# Nanobody variants against an archaeal adenosylmethionine decarboxylase

The target is adenosylmethionine decarboxylase, an enzyme of polyamine synthesis, from a TACK group archaeon. The binding site covers one face of a helix, the loop and strand that follow it, and a neighboring loop, with hydrophobic side chains at the center and acidic ones around the rim.

Target sequence: MERAFEYHVIGELFGVSRNLLEDISFVESALIESVMNSGLTLFDIITMRKPNGGVLSIAIIGESHAAVHTWPESGSITVSISSCKDAVSTWRVFWELKRIFGARDHKAIELRSGILLLERAREDLLEAII

Starting nanobody: EVQLLESGGGEVQPGGSLRLSCAASGFTVSSYLMSWYRQAPGKQREWVSIIMYRGRTYYAESVKGRFTISRDNAKNTLYLQMSSLRAEDTAVYYCAREEIFDSLDPDGQQYYWGQGTLVTVKP

All structures and binding outcomes here are computed predictions, with no experiment behind them. Numbering runs sequentially along each chain rather than by an antibody scheme, and residues belong to the nanobody unless labeled as the target's.

## CDR3 and the hydrophobic center

The first variant is I100D, replacing a CDR3 isoleucine that rests against target F43 and G62. Predicted binding is greatly improved, and the mutation is kept. The aspartate only grazes target F43, but the pose shifts: Y58 gains a hydrogen bond to target E28, A60 meets target E33, and F101 leaves target C84 and K85 for target F43. The benefit probably comes from this repositioning more than from the new side chain's own contacts.

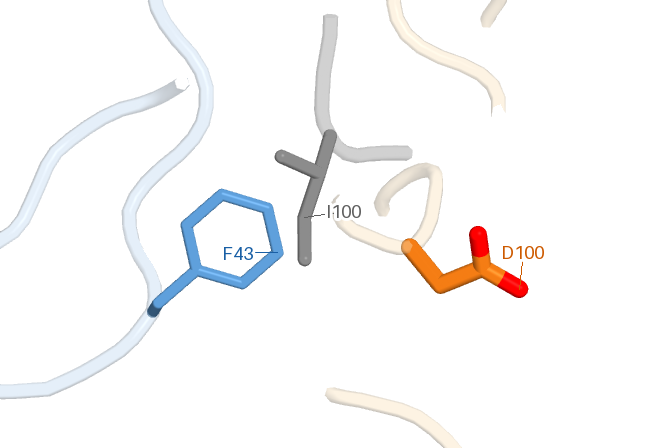
I100D near target F43, with the old binder laid onto the new pose, the old side chain gray, the new one orange and target residues blue. Only one of the repeated predictions is pictured each time, with dashes for its possible hydrogen bonds; the text follows the consensus of the predictions, so the two can differ.

E98I/E99P changes two glutamates, the first lying against target M36 and the second skimming target T41 and F43. The pair is computed to be favorable and carries forward. I98 keeps the methionine contact, while P99 settles against target T41. Removing charge beside a greasy patch and stiffening the loop could both help, though their effects cannot be separated.

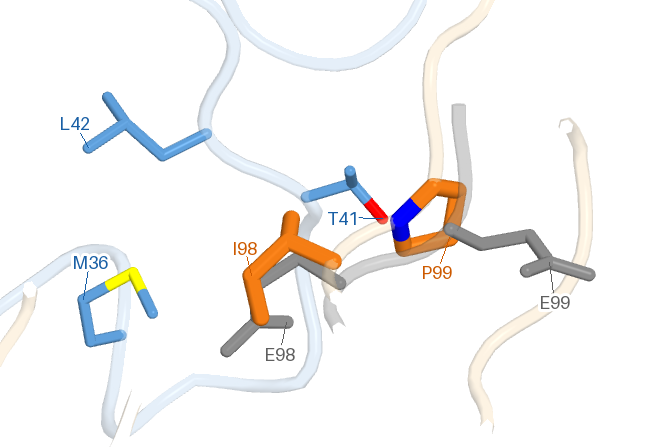
E98I/E99P with target M36, T41 and L42.

In L33N/I98N, asparagines replace the CDR1 leucine on target F43 and the isoleucine on target M36. Predicted binding is reduced. N33 hydrogen-bonds to the backbone of target L42 and F43, but N98 hardly reaches target M36. The new polar bonds apparently fail to repay the lost hydrophobic packing.

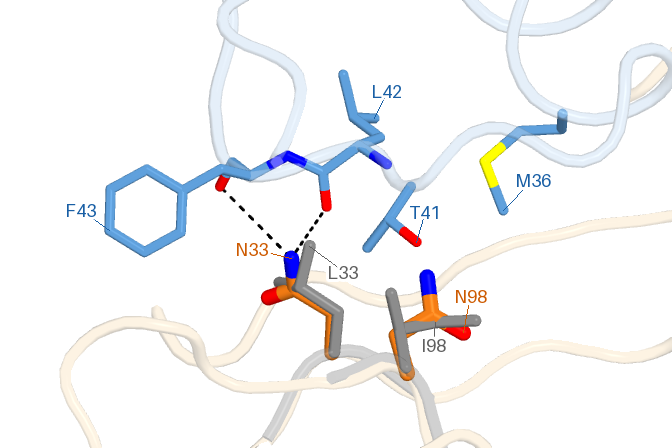
L33N/I98N with target M36, T41, L42 and F43.

## Along the target helix and strand

Y58F/F101N alters a CDR2 tyrosine that touches target I32 and hydrogen-bonds to target E28, plus a phenylalanine on target F43 and G62. The changes are predicted to be harmless, but are not adopted. F58 still lies against target E28 and I32 without the hydrogen bond, and N101 retains contact with target F43. At 58, the ring may matter more than the hydroxyl.

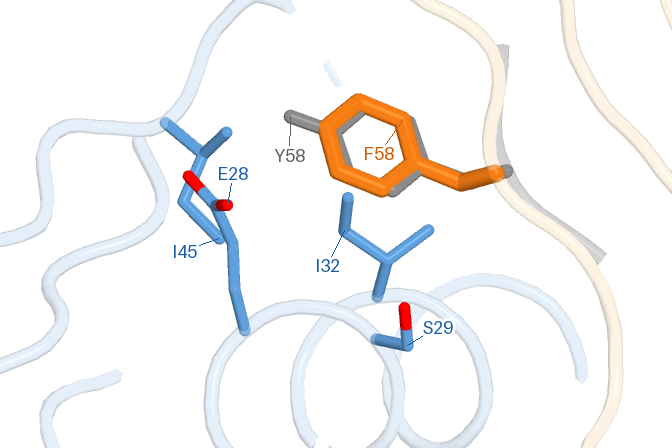
Y58F with target E28, S29, I32 and I45.

S35F enlarges a CDR1 serine that just brushes target M36. This is computed to be unfavorable. The ring packs against that methionine, but the pose moves, and despite new contacts from Y53, W47 loses target I32 and M52 loses target L42. The added bulk probably displaces its neighbors' packing.

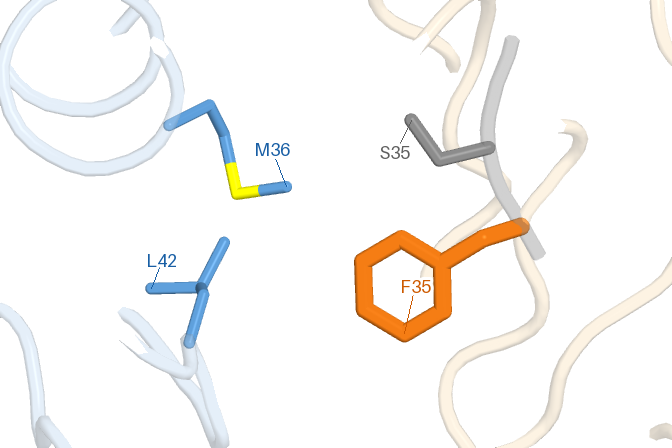
S35F with target M36 and L42.

Next, I98L/D100L puts leucines in place of the isoleucine on target M36 and the aspartate at the edge of target F43. Predicted binding is essentially unchanged, so I98 and D100 stay. Each leucine makes much the same contact as its predecessor, while Y37 gains packing on target M36 and Y111 on target T41. A negative charge at 100 therefore seems unnecessary.

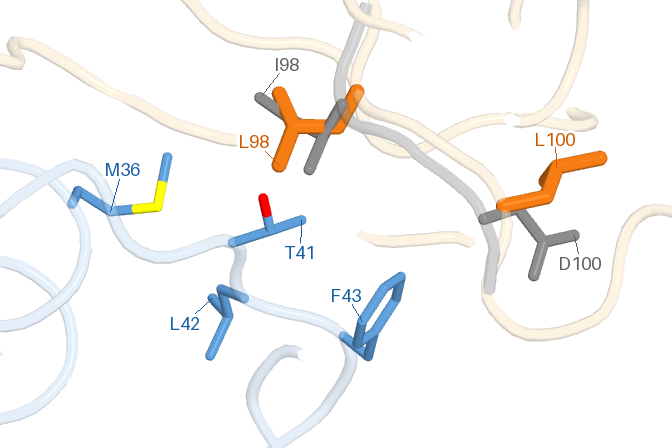
I98L/D100L with target M36, T41, L42 and F43.

R56S removes a CDR2 arginine that forms a salt bridge with target E28 in the best design so far. The mutation is predicted to be harmful. Serine finds no stable partner, and I98 also loses contact with target M36. A long, positive side chain likely suits this acidic rim.

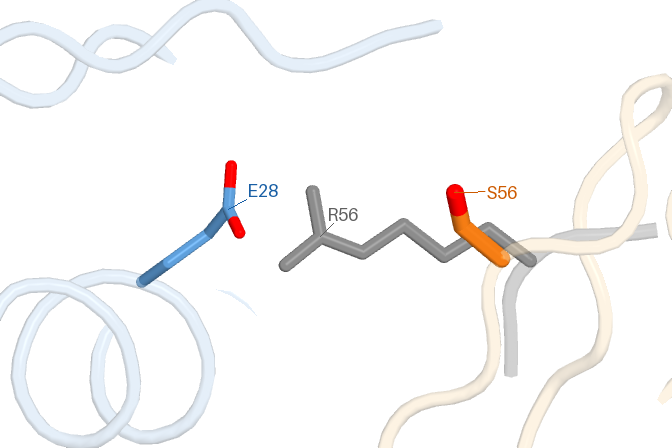
R56S with target E28.

## The loops around target F43

Y53R/F101W replaces a CDR2 tyrosine lightly touching target F43 and the phenylalanine against target F43 and G62. Predicted binding is improved, making this the best design so far. R53 remains marginal, and W101 touches the same two residues as before. A broader ring or added positive charge near an acidic target might help, but the contacts do not identify a cause.

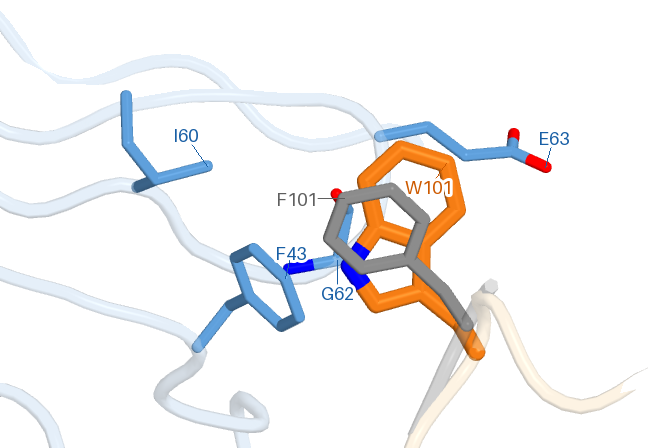
F101W with target F43, I60, G62 and E63.

W101F/D107E reverts the tryptophan on target F43 and G62 and lengthens a CDR3 aspartate that has no lasting target contact. The computed effect is neutral, and neither mutation is kept. F101 holds only target G62, E107 stays unengaged, and Y37 loses its hydrogen bond to the backbone of target M36. This argues against crediting tryptophan alone for the preceding gain.

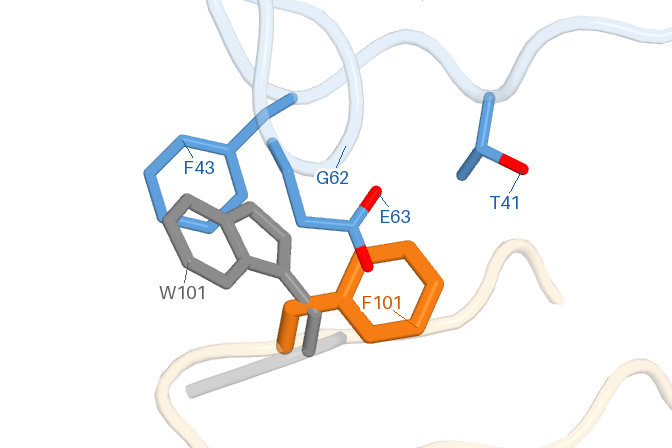
W101F with target T41, F43, G62 and E63.

With R53V, a short hydrophobic residue replaces the arginine grazing target F43. Predicted binding stays about level, and R53 remains. Valine makes no persistent contact, suggesting a peripheral position where positive charge is not essential.

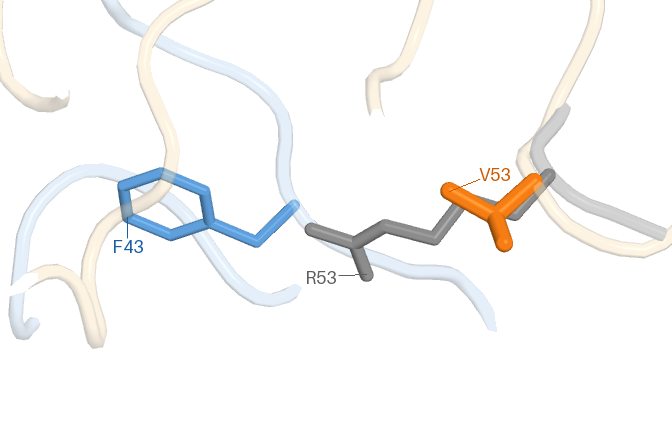
R53V with target F43.

## CDR1 and nearby loop contacts

L33Q puts a polar side chain where leucine lies against target L42 and F43. It is predicted to be harmless, though it is not carried forward. Glutamine hydrogen-bonds to the backbone of target L42, while Y37 loses its bond to target M36. The new bond may roughly offset the losses, which also hints that I98N was the costlier half of L33N/I98N.

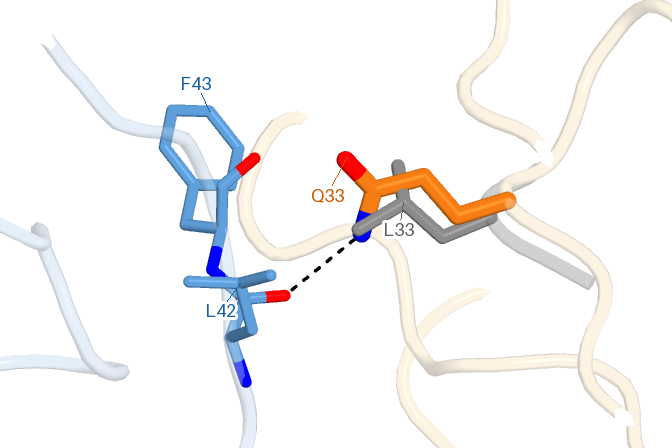
L33Q with target L42 and F43.

S35D/D102F changes the serine bordering target M36 and a CDR3 aspartate resting on target F43. Together they are computed to be unfavorable. Both positions keep similar contacts and R53 engages target F43, but the hydrogen bonds from Y37 to target M36 and from Y111 to target T41 disappear. Charge beside the methionine is a plausible cause, although D102F may contribute.

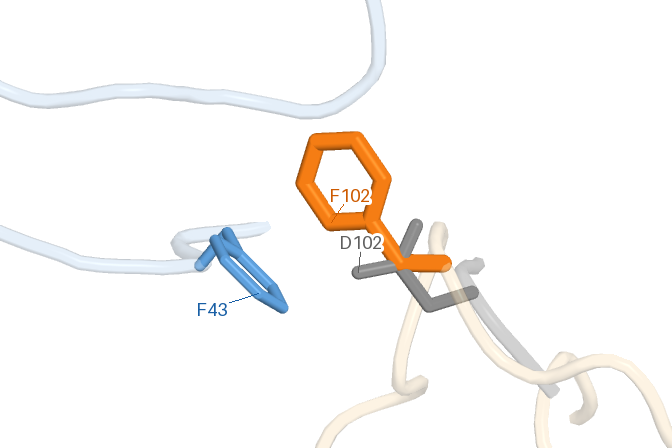
D102F with target F43.

S35N changes only that serine, with its faint contact to target M36. Predicted binding is sharply reduced. Asparagine touches the methionine just as lightly, and CDR3 gains contacts with target F43 and I60, but A60, E61 and I98 lose target E33, F26 and M36, respectively. Aromatic, acidic and neutral polar replacements have all appeared in poorer variants, so small size is probably what suits position 35.

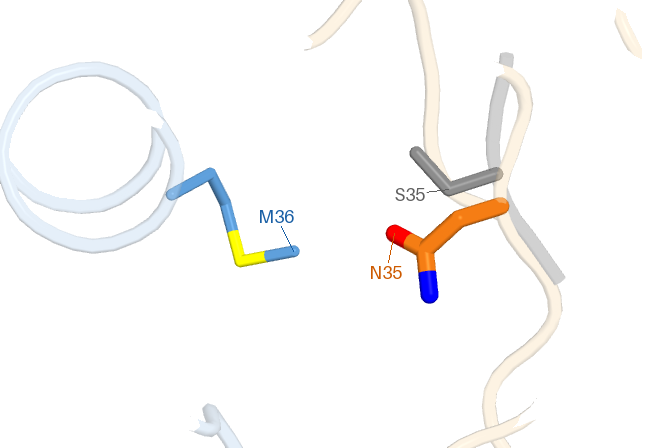
S35N with target M36.

## CDR2 and the target's helix-to-strand loop

M52I/Y58M exchanges the methionine on target L42 and the tyrosine that packs against target E28 and I32 and hydrogen-bonds to the former. The pair is predicted to be very harmful. I52 has no stable contact, M58 keeps the packing without the bond, and Y111 loses its bond to target T41. Since Y58F/F101N tolerated losing the hydroxyl, shorter reach at 52 or the missing ring at 58 is the likelier explanation.

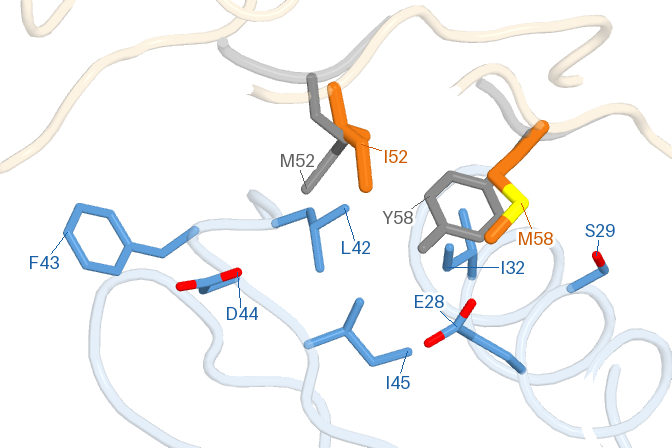
M52I/Y58M with target residues including E28, I32, L42 and I45.

I50Y places a large aromatic where a CDR2 isoleucine meets target M36. It is computed to be strongly unfavorable. Tyrosine keeps that contact and adds both packing and a backbone hydrogen bond with target L42. However, Y58 trades target E28 for target L42 and I45, and A60 loses target E33. Crowding at the center seems to loosen contacts along the helix.

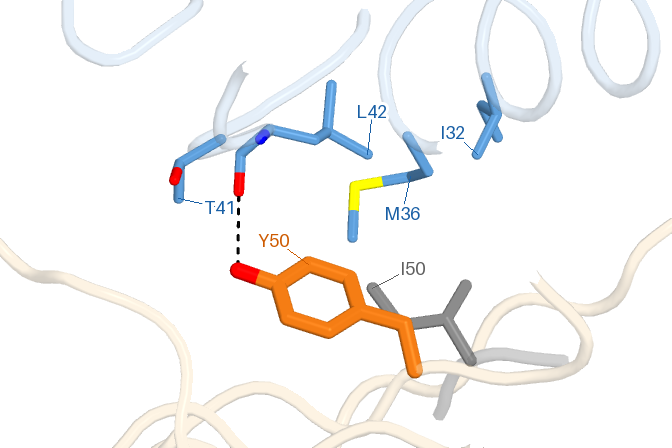
I50Y with target I32, M36, T41 and L42.

D100E/Y111R alters the aspartate skimming target F43 and the CDR3 tyrosine hydrogen-bonded to target T41. Predicted binding is about the same, and the pair is not kept. E100 has no steady partner, while R111 preserves the bond, suggesting that either side chain can fill this polar role.

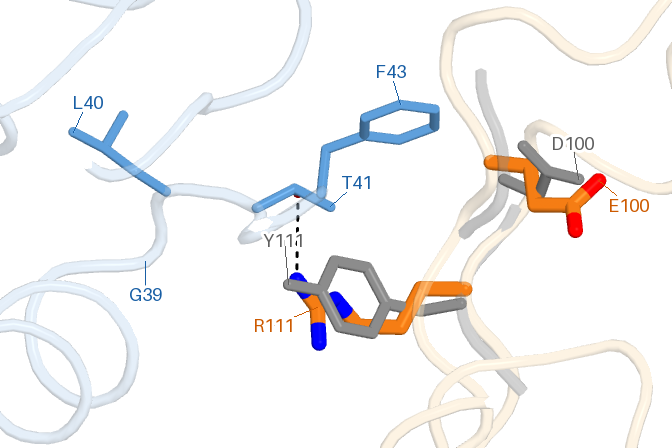
D100E/Y111R with target G39, L40, T41 and F43.

## The whole interface

The best design overall is E98I/E99P/I100D/F101W in CDR3 together with Y53R in CDR2. Its predicted binding is greatly improved over the start, and its interface is modeled with confidence.

Final nanobody: EVQLLESGGGEVQPGGSLRLSCAASGFTVSSYLMSWYRQAPGKQREWVSIIMRRGRTYYAESVKGRFTISRDNAKNTLYLQMSSLRAEDTAVYYCARIPDWDSLDPDGQQYYWGQGTLVTVKP

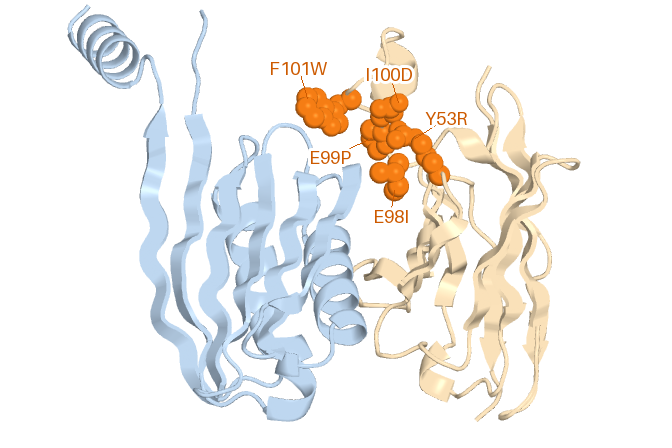
The final complex, with the target pale blue, the binder pale orange and side chains that differ from the start as orange spheres.

The predictions favor hydrophobic packing of moderate size at the center: I50 and isoleucine or leucine at 98 against target M36, M52 reaching target L42, and P99 on target T41. Along the helix, they favor a positive residue at 56 for target E28 and probably an aromatic ring at 58. Framework residues Y37, W47, A60 and E61 also contact this helix, though none was varied.

Around target F43 the predictions are more permissive, accepting leucine or glutamine at 33 and several residues at 53 and 101. Position 100 fares better with aspartate than isoleucine, with leucine and glutamate tolerated in paired mutations. The changes to avoid are enlarging S35, putting a bulky ring at 50, shortening R56, and probably making 98 polar or 52 shorter. An extra local contact is a poor trade in these models when it disturbs the fit along the helix.